# Mutating a nanobody against a streptococcal IPExxxVDY family protein

The target was an IPExxxVDY family protein from Streptococcus.

Target sequence: MLGIELRIAINELVVIDRLLKLLDTSHQIDHSHFFYRNVDMDYSETINWKEYFSTPATGYLHLKRIFLGEYIEDAIIIISGNEDKVDFIIEFQAESLTNKEIKNIKNFILESDMSISDKDIEVFYEEY

Starting nanobody, numbered sequentially: QVQLQESGGGLVQAGGSLRLSCAASGYSIINYAMGWYRQAPGKEREFVAAIRVTGITIYADSVKGRFTISRDNAKNTVYLQMNSLKPEDTAVYYCAARLGYRPRFDYWGQGTQVTVSS

Predicted starting complex, target first:
């Protein structure tokens, strides 16, 4: 399992919507869970992220595929945070990556003109 | 602030079973990744098990097949079912909670002692 964690500035929550567009998710959602006011809702493009994260909240999307410089199947996006911090996490099954491959993934995101810097991106591995 | 309270520890013979509980208050755990860590005397704290918000579970190799993490969001509680206990499982067990996916857990319980006698 490879994961990519992006830290989103609280004053730049529109980046969440831009990331979802960059990853080509709009017709790839298999199912979603966004917990708000004790209700499990589906993802909606109308979510007000500032209101959503006014208290601790987590939503996630199961995607048939995403685009991350190339198409990747069976990915999960987790969007989690509170009023102080928001993280955007991309997870998918992959073998370990070289430092060059990690750099290519980071460059795909950095070149997207989203006001995200290298220090805001962490690539990690977890085994199942 | 989420607050965590472990229970269910005790003394058990090798080969036995225990179920640990971690009751949470403050915020709903549905928004948090939850985990268990343990620390034996003179050793560093080590990872035991975690359950993500997605329901995906992760186990340390030393406990795979013997331990099961689960969550009951309605009771705001996380469980660790420990089967086939060994003397080397003797430790203080800590419940932990994390918002998001960062490798550091933000909130910790006080711990519950598990002692496995031979």
């Amino acid at each position: 399992m490879l994961g990519i964690e992006l830290r989103i500035a609280i004053n730049e929550l529109v980046v969440i919507d831009r990331l979802l567009k960059l990853l080509d998710t709009s017709h790839q959602i298999d199912h979603s869970h966004f917990f708000y006011r004790n209700v499990d809702m589906d993802y909606s493009e109308t979510i007000n992220w500032k209101e959503y994260f006014s208290t601790p909240a987590t939503g996630y999307l199961h995607l048939k595929r995403i685009f991350l410089g190339e198409y990747i199947e069976d990915a999960i996006i987790i969007i989690s945070g509170n009023e102080d911090k928001v993280d955007f996490i991309i997870e998918f099954q992959a073998e370990s990556l070289t430092n060059k491959e990690i750099k290519n993934i980071k460059n795909f995101i950095l070149e997207s003109d989203m006001s995200i810097s290298d220090k805001d991106i962490e690539v990690f591995y977890e085994e199942y | 602030q989420v607050q965590l309270q472990e229970s269910g520890g005790g003394l058990v013979q090798a080969g036995g079973s225990l179920r640990l509980s971690c009751a949470a208050s403050g915020y709903s755990i549905i928004n948090y990744a939850m985990g268990w860590y343990r620390q034996a005397p003179g050793k560093e704290r080590e990872f035991v098990a975690a359950i993500r918000v997605t329901g995906i579970t992760i186990y340390a190799d030393s406990v795979k097949g013997r331990f099961t993490i689960s969550r009951d969001n309605a009771k705001n509680t996380v469980y660790l079912q420990m089967n086939s206990l060994k003397p080397e499982d003797t430790a203080v067990y800590y419940c932990a909670a994390r918002l998001g996916y960062r490798p550091r857990f933000d909130y910790w319980g006080q711990g519950t002692q598990v002692t496995v006698s031979s």

All structures and binding effects described here came from computation, not experiment.

## Y27E

Y27, in the binder's CDR1, rested against target P56. Replacing it with glutamate was predicted to be neutral, and the baseline was kept. E27 found no stable partner, but the pose shifted and binder I30 moved from target F35 to P56 and A57, perhaps compensating.

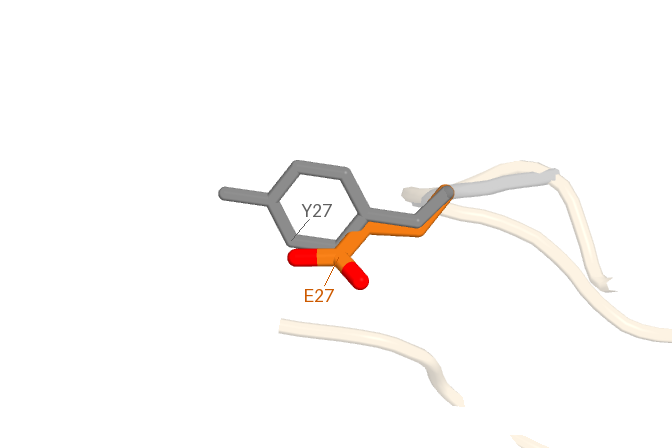
Y27E with the old binder overlaid on the new pose, the old side chain gray and the new orange; target residues, blue in close-ups, are too distant to appear. Here and below, any dashes link polar atoms that lie close in one sampled model; the text follows the consensus of the predictions, so the two can differ.

## Y27V, I30K and Y32R

In CDR1, Y27 and Y32 touched target P56, while I30 touched target F35. The predicted effect was strongly negative. The mutant could not be placed reliably, so its contacts offered no explanation, though two new charges might have suited this nonpolar patch poorly.

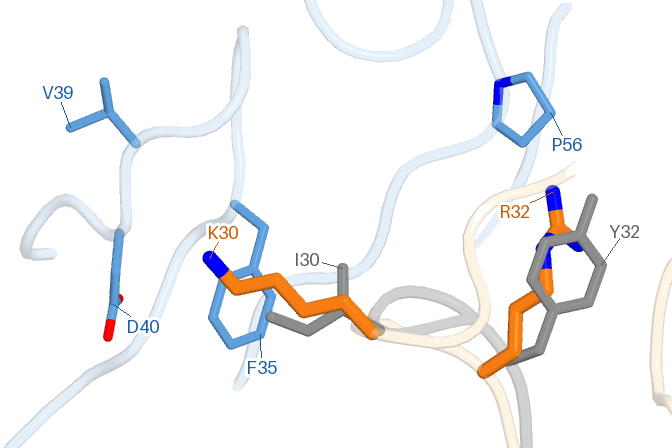
I30K and Y32R overlaid on the earlier pose, with target F35, V39, D40 and P56.

## Y32F and L99A

Binder Y32 lay against target P56, and L99 in CDR3 covered target P56, G81 and N82. This pair was computed to be highly unfavorable and gave no dependable pose. Lost leucine bulk was a plausible cause, but the missing tyrosine hydroxyl could also have mattered.

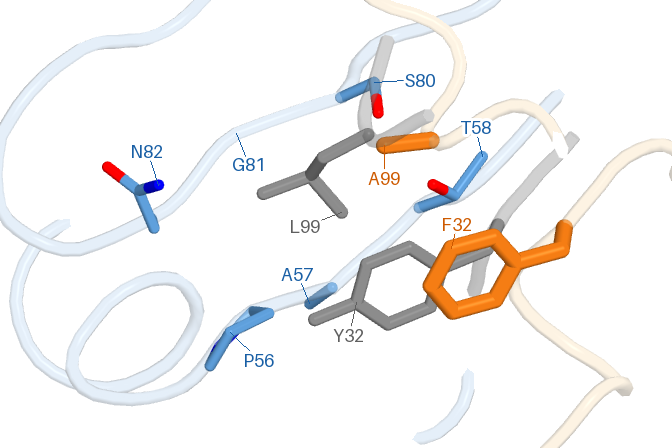
L99A and Y32F with target P56, A57, T58, S80, G81 and N82.

## P103N

P103, in CDR3, had no lasting contact with the target. Asparagine here was expected to enhance affinity, and the mutant became the baseline. N103 hydrogen-bonded to target E126, suggesting that this carboxylate welcomed a donor, which proline cannot supply.

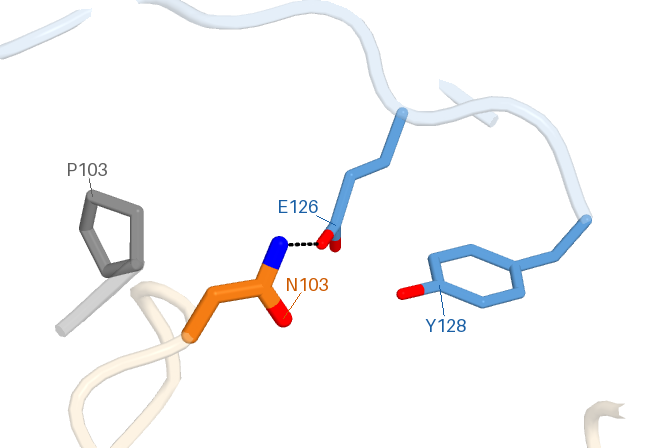
P103N with target E126 and Y128.

## R52H, Y101K and D106W

R52 in CDR2 formed a salt bridge with target E91, as D106 in CDR3 did with target K85. Binder Y101 lay against target I89 and F124 and hydrogen-bonded to E91 and E126. Together the mutations were predicted to be severely deleterious. No credible pose emerged, and the loss could not be assigned to any one change.

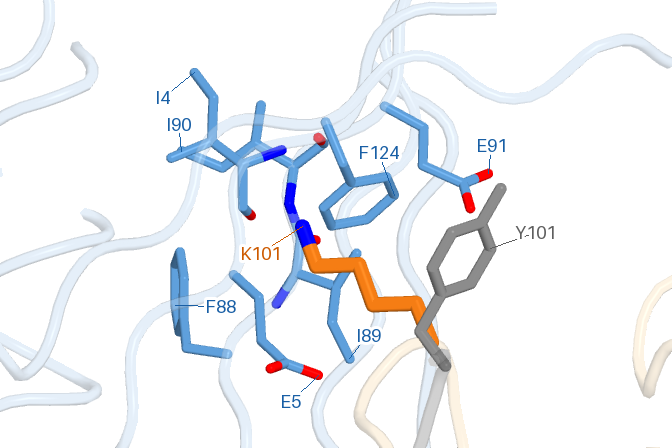
Y101K overlaid on the earlier pose, with target I4, E5, F88, I89, I90, E91 and F124.

## I30V, Y32R and Y107F

Binder I30 and Y32 touched target F35 and P56, respectively, while Y107 in CDR3 grazed target N82. The predicted effect was negative. V30 stayed on F35, F107 had no steady partner, and R32 hydrogen-bonded to target T58 and S80. However, the pose shifted, and binder Y27, N31 and R32 were all off P56, a loss that may have outweighed the new bonds.

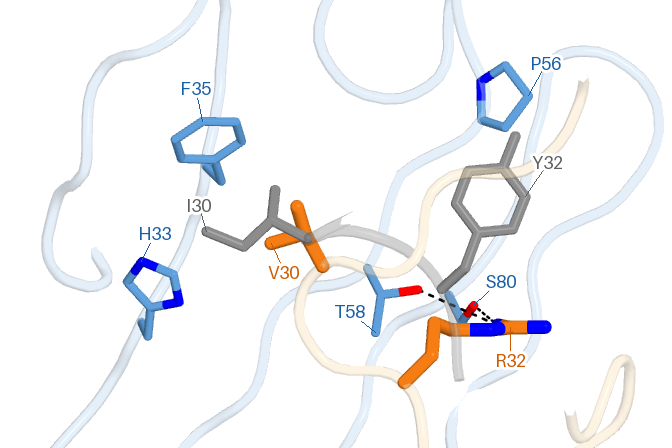
Y32R and I30V with target H33, F35, P56, T58 and S80.

## N103G

Binder N103 hydrogen-bonded to target E126. Glycine in its place was computed to be unfavorable. The bond disappeared, although binder R52 gained contact with target Y128. With both proline and glycine faring worse, the earlier gain probably came from the asparagine side chain rather than simply from removing proline.

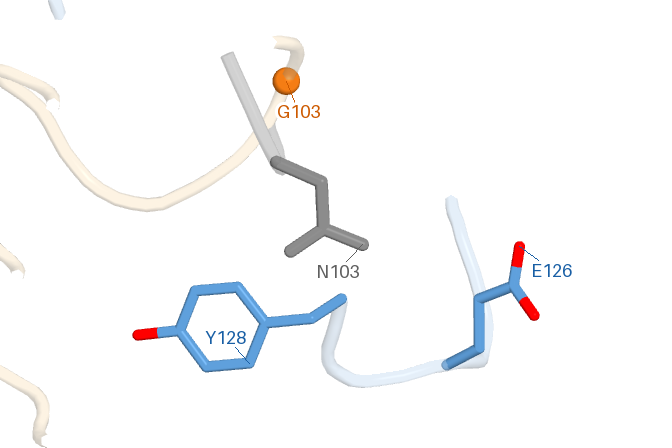
N103G with target E126 and Y128.

## Y27W and L99I

Binder Y27 touched target T55 and P56, and binder L99 lay over P56, G81 and N82. These mutations were expected to reduce affinity sharply, and the binding geometry became uncertain. Both kept their hydrophobic character, so shape may have been the problem, whether the larger ring or isoleucine's branch near the backbone.

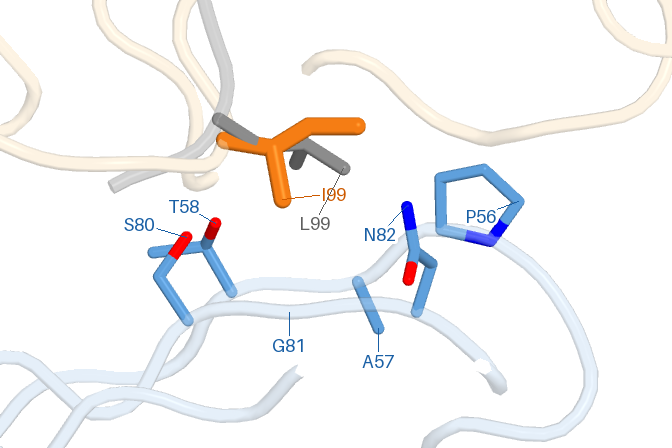
L99I with target P56, A57, T58, S80, G81 and N82.

## Y27L, I30D and D106P

Binder Y27 contacted target T55 and P56, I30 contacted target F35, and D106 paired with target K85. The combination was predicted to be deleterious. In a shifted pose, neither L27 nor P106 held a contact. D30 remained on F35 but sat near target D40, so repulsion may have compounded the lost packing and salt bridge.

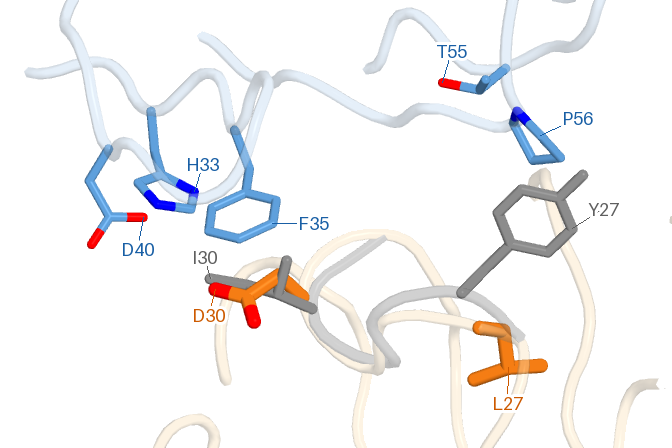
I30D and Y27L with target H33, F35, D40, T55 and P56.

## N31D, Y32D and I58P

N31 in CDR1 hydrogen-bonded to the target backbone at P56 and T58, binder Y32 touched P56, and I58 in CDR2 touched target Y128. The computed effect was very unfavorable, with no trustworthy pose. Aspartate's side chain cannot donate hydrogen bonds as asparagine's can, and proline might have distorted the binder's backbone, but neither explanation was tested alone.

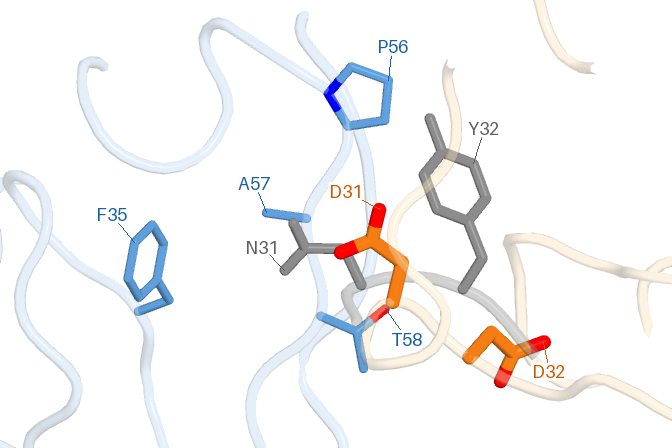
N31D and Y32D with target F35, P56, A57 and T58.

## I30T, Y101F and R102H

Binder I30 touched target F35, and Y101 hydrogen-bonded to target E91 and E126 while lying against I89 and F124. R102, also in CDR3, formed salt bridges with target E5 and E122. A large reduction in affinity was expected. The mutant had no reliable placement, and losing arginine's charge beside the glutamates was one possible cause.

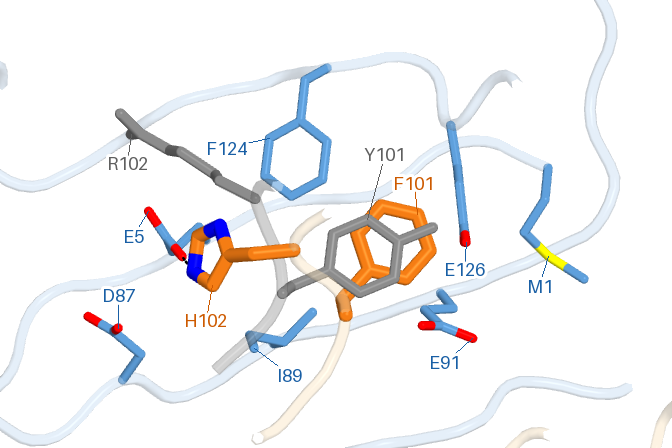
Y101F and R102H with target M1, E5, D87, I89, E91, F124 and E126.

## R98T and Y101N

R98 in CDR3 had no stable target partner, whereas binder Y101 contacted target I89, E91, F124 and E126. The predicted effect was positive, and both mutations entered the baseline. T98 likewise made no steady contact, N101 settled against target I78, and binder I56 reached target Y128. The ring at 101 thus appeared dispensable in this setting, although the contacts did not explain the gain or show which mutation produced it.

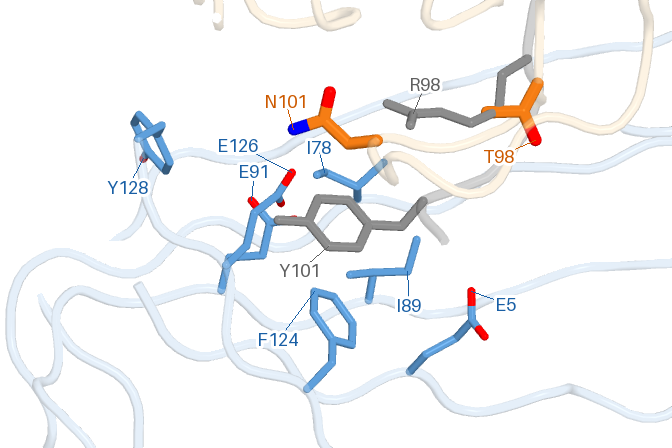
Y101N and R98T with target E5, I78, I89, E91, F124, E126 and Y128.

## D106R

Binder D106 formed a salt bridge with target K85. Reversing its charge was predicted to be strongly deleterious and left the pose unresolved. Arginine probably turned attraction into repulsion. The earlier tryptophan and proline mutants, though they carried other changes, also fit a preference for an acid here.

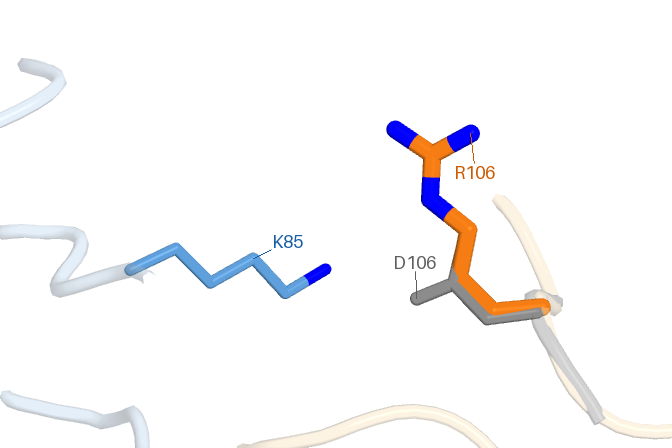
D106R overlaid on the earlier pose, with target K85.

## Y107R

Binder Y107 only brushed target N82, yet arginine here was expected to reduce affinity. R107 made no lasting contact. Despite some gains elsewhere, binder L99 lost N82, V53 lost target Y60, and I56 lost target Y128. The tyrosine may therefore have helped indirectly, by positioning the loops.

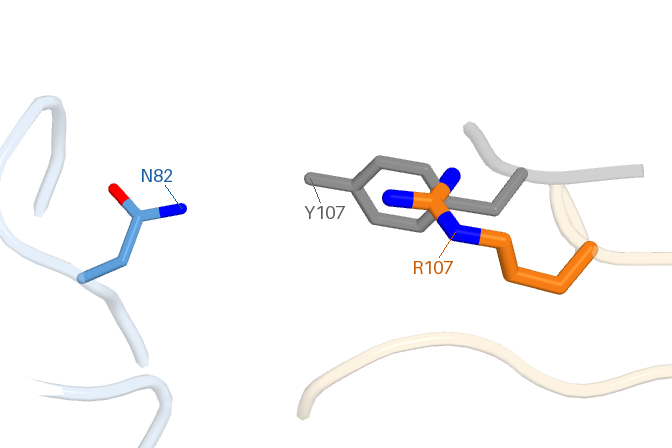
Y107R with target N82.

## N31S, A33S and I58V

Binder N31 touched target P56 and A57 and hydrogen-bonded to the backbone of P56 and T58. A33, also in CDR1, had no steady contact, and binder I58 touched target Y128. The mutant was predicted to be beneficial and became the baseline. S31 gave up P56 but kept the bonds to T58, V58 stayed on Y128, and S33 remained without a partner. Binder R102 gained target F124, while G100 lost its bond to target S80. Smaller side chains may have fitted more closely, but no mutation could be credited individually.

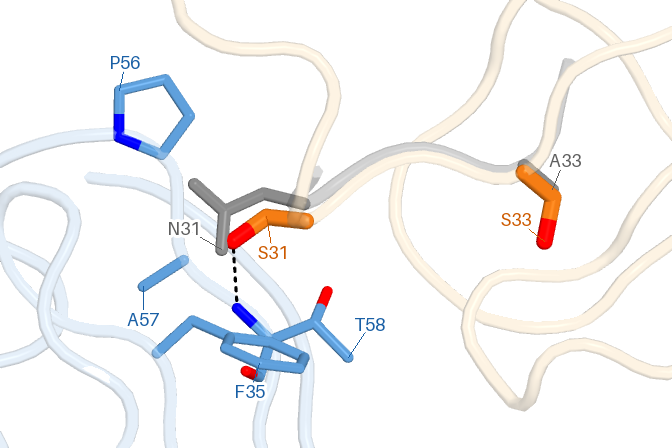
N31S and A33S with target F35, P56, A57 and T58.

## L99S

Binder L99 covered target P56, G81 and N82. Serine was computed to be highly unfavorable, and no convincing pose remained. This single mutation suggested that the patch needed leucine's nonpolar bulk. The earlier alanine and isoleucine mutants agreed, with isoleucine hinting that shape mattered too.

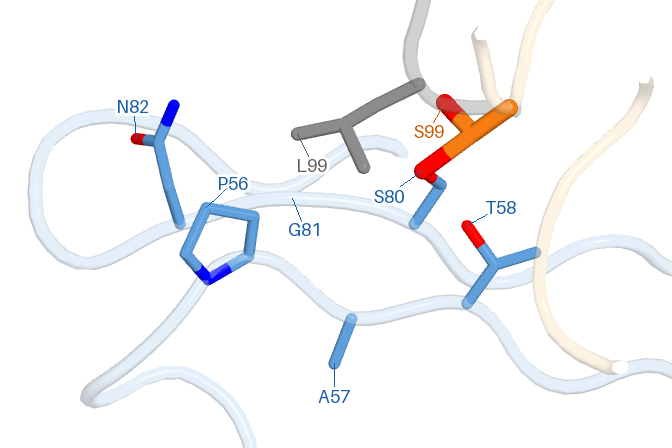
L99S with target P56, A57, T58, S80, G81 and N82.

## The resulting design and the target's preferences

The best design combined N31S, A33S, I58V, R98T, Y101N and P103N. It was predicted to be far more favorable than the start, although its modelled interface was only moderately certain.

Final sequence: QVQLQESGGGLVQAGGSLRLSCAASGYSIISYSMGWYRQAPGKEREFVAAIRVTGITVYADSVKGRFTISRDNAKNTVYLQMNSLKPEDTAVYYCAATLGNRNRFDYWGQGTQVTVSS

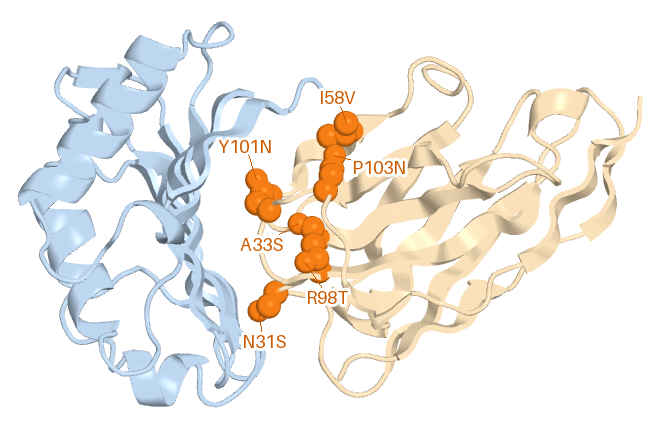
The final complex, with the target pale blue, the binder pale orange and the side chains changed from the start as orange spheres.

The predictions favored covering the target loop at P56 with binder L99 and Y32, while Y27 was replaceable by glutamate. Nearby, they favored nonpolar I30 against target F35 and a small hydrogen-bonding residue, S31, along the backbone of target T58. Binder V53 and T54 met target Y60, and V58 and framework F47 met target Y128.

Target glutamates E5, E91, E122 and E126 suited positive charges and hydrogen-bond donors, supplied in the final model by binder R52, N101, R102, N103 and R104. Position 106 favored aspartate, which paired with target K85 in earlier baselines, though that bridge was not evident in the final model.

The clearest changes to avoid, according to the predictions, were serine at 99, glycine at 103, and arginine at 106 or 107. Grouped mutations also cautioned, less directly, against an acid near target D40, charges at binder position 32, and removing the arginines that faced the glutamates.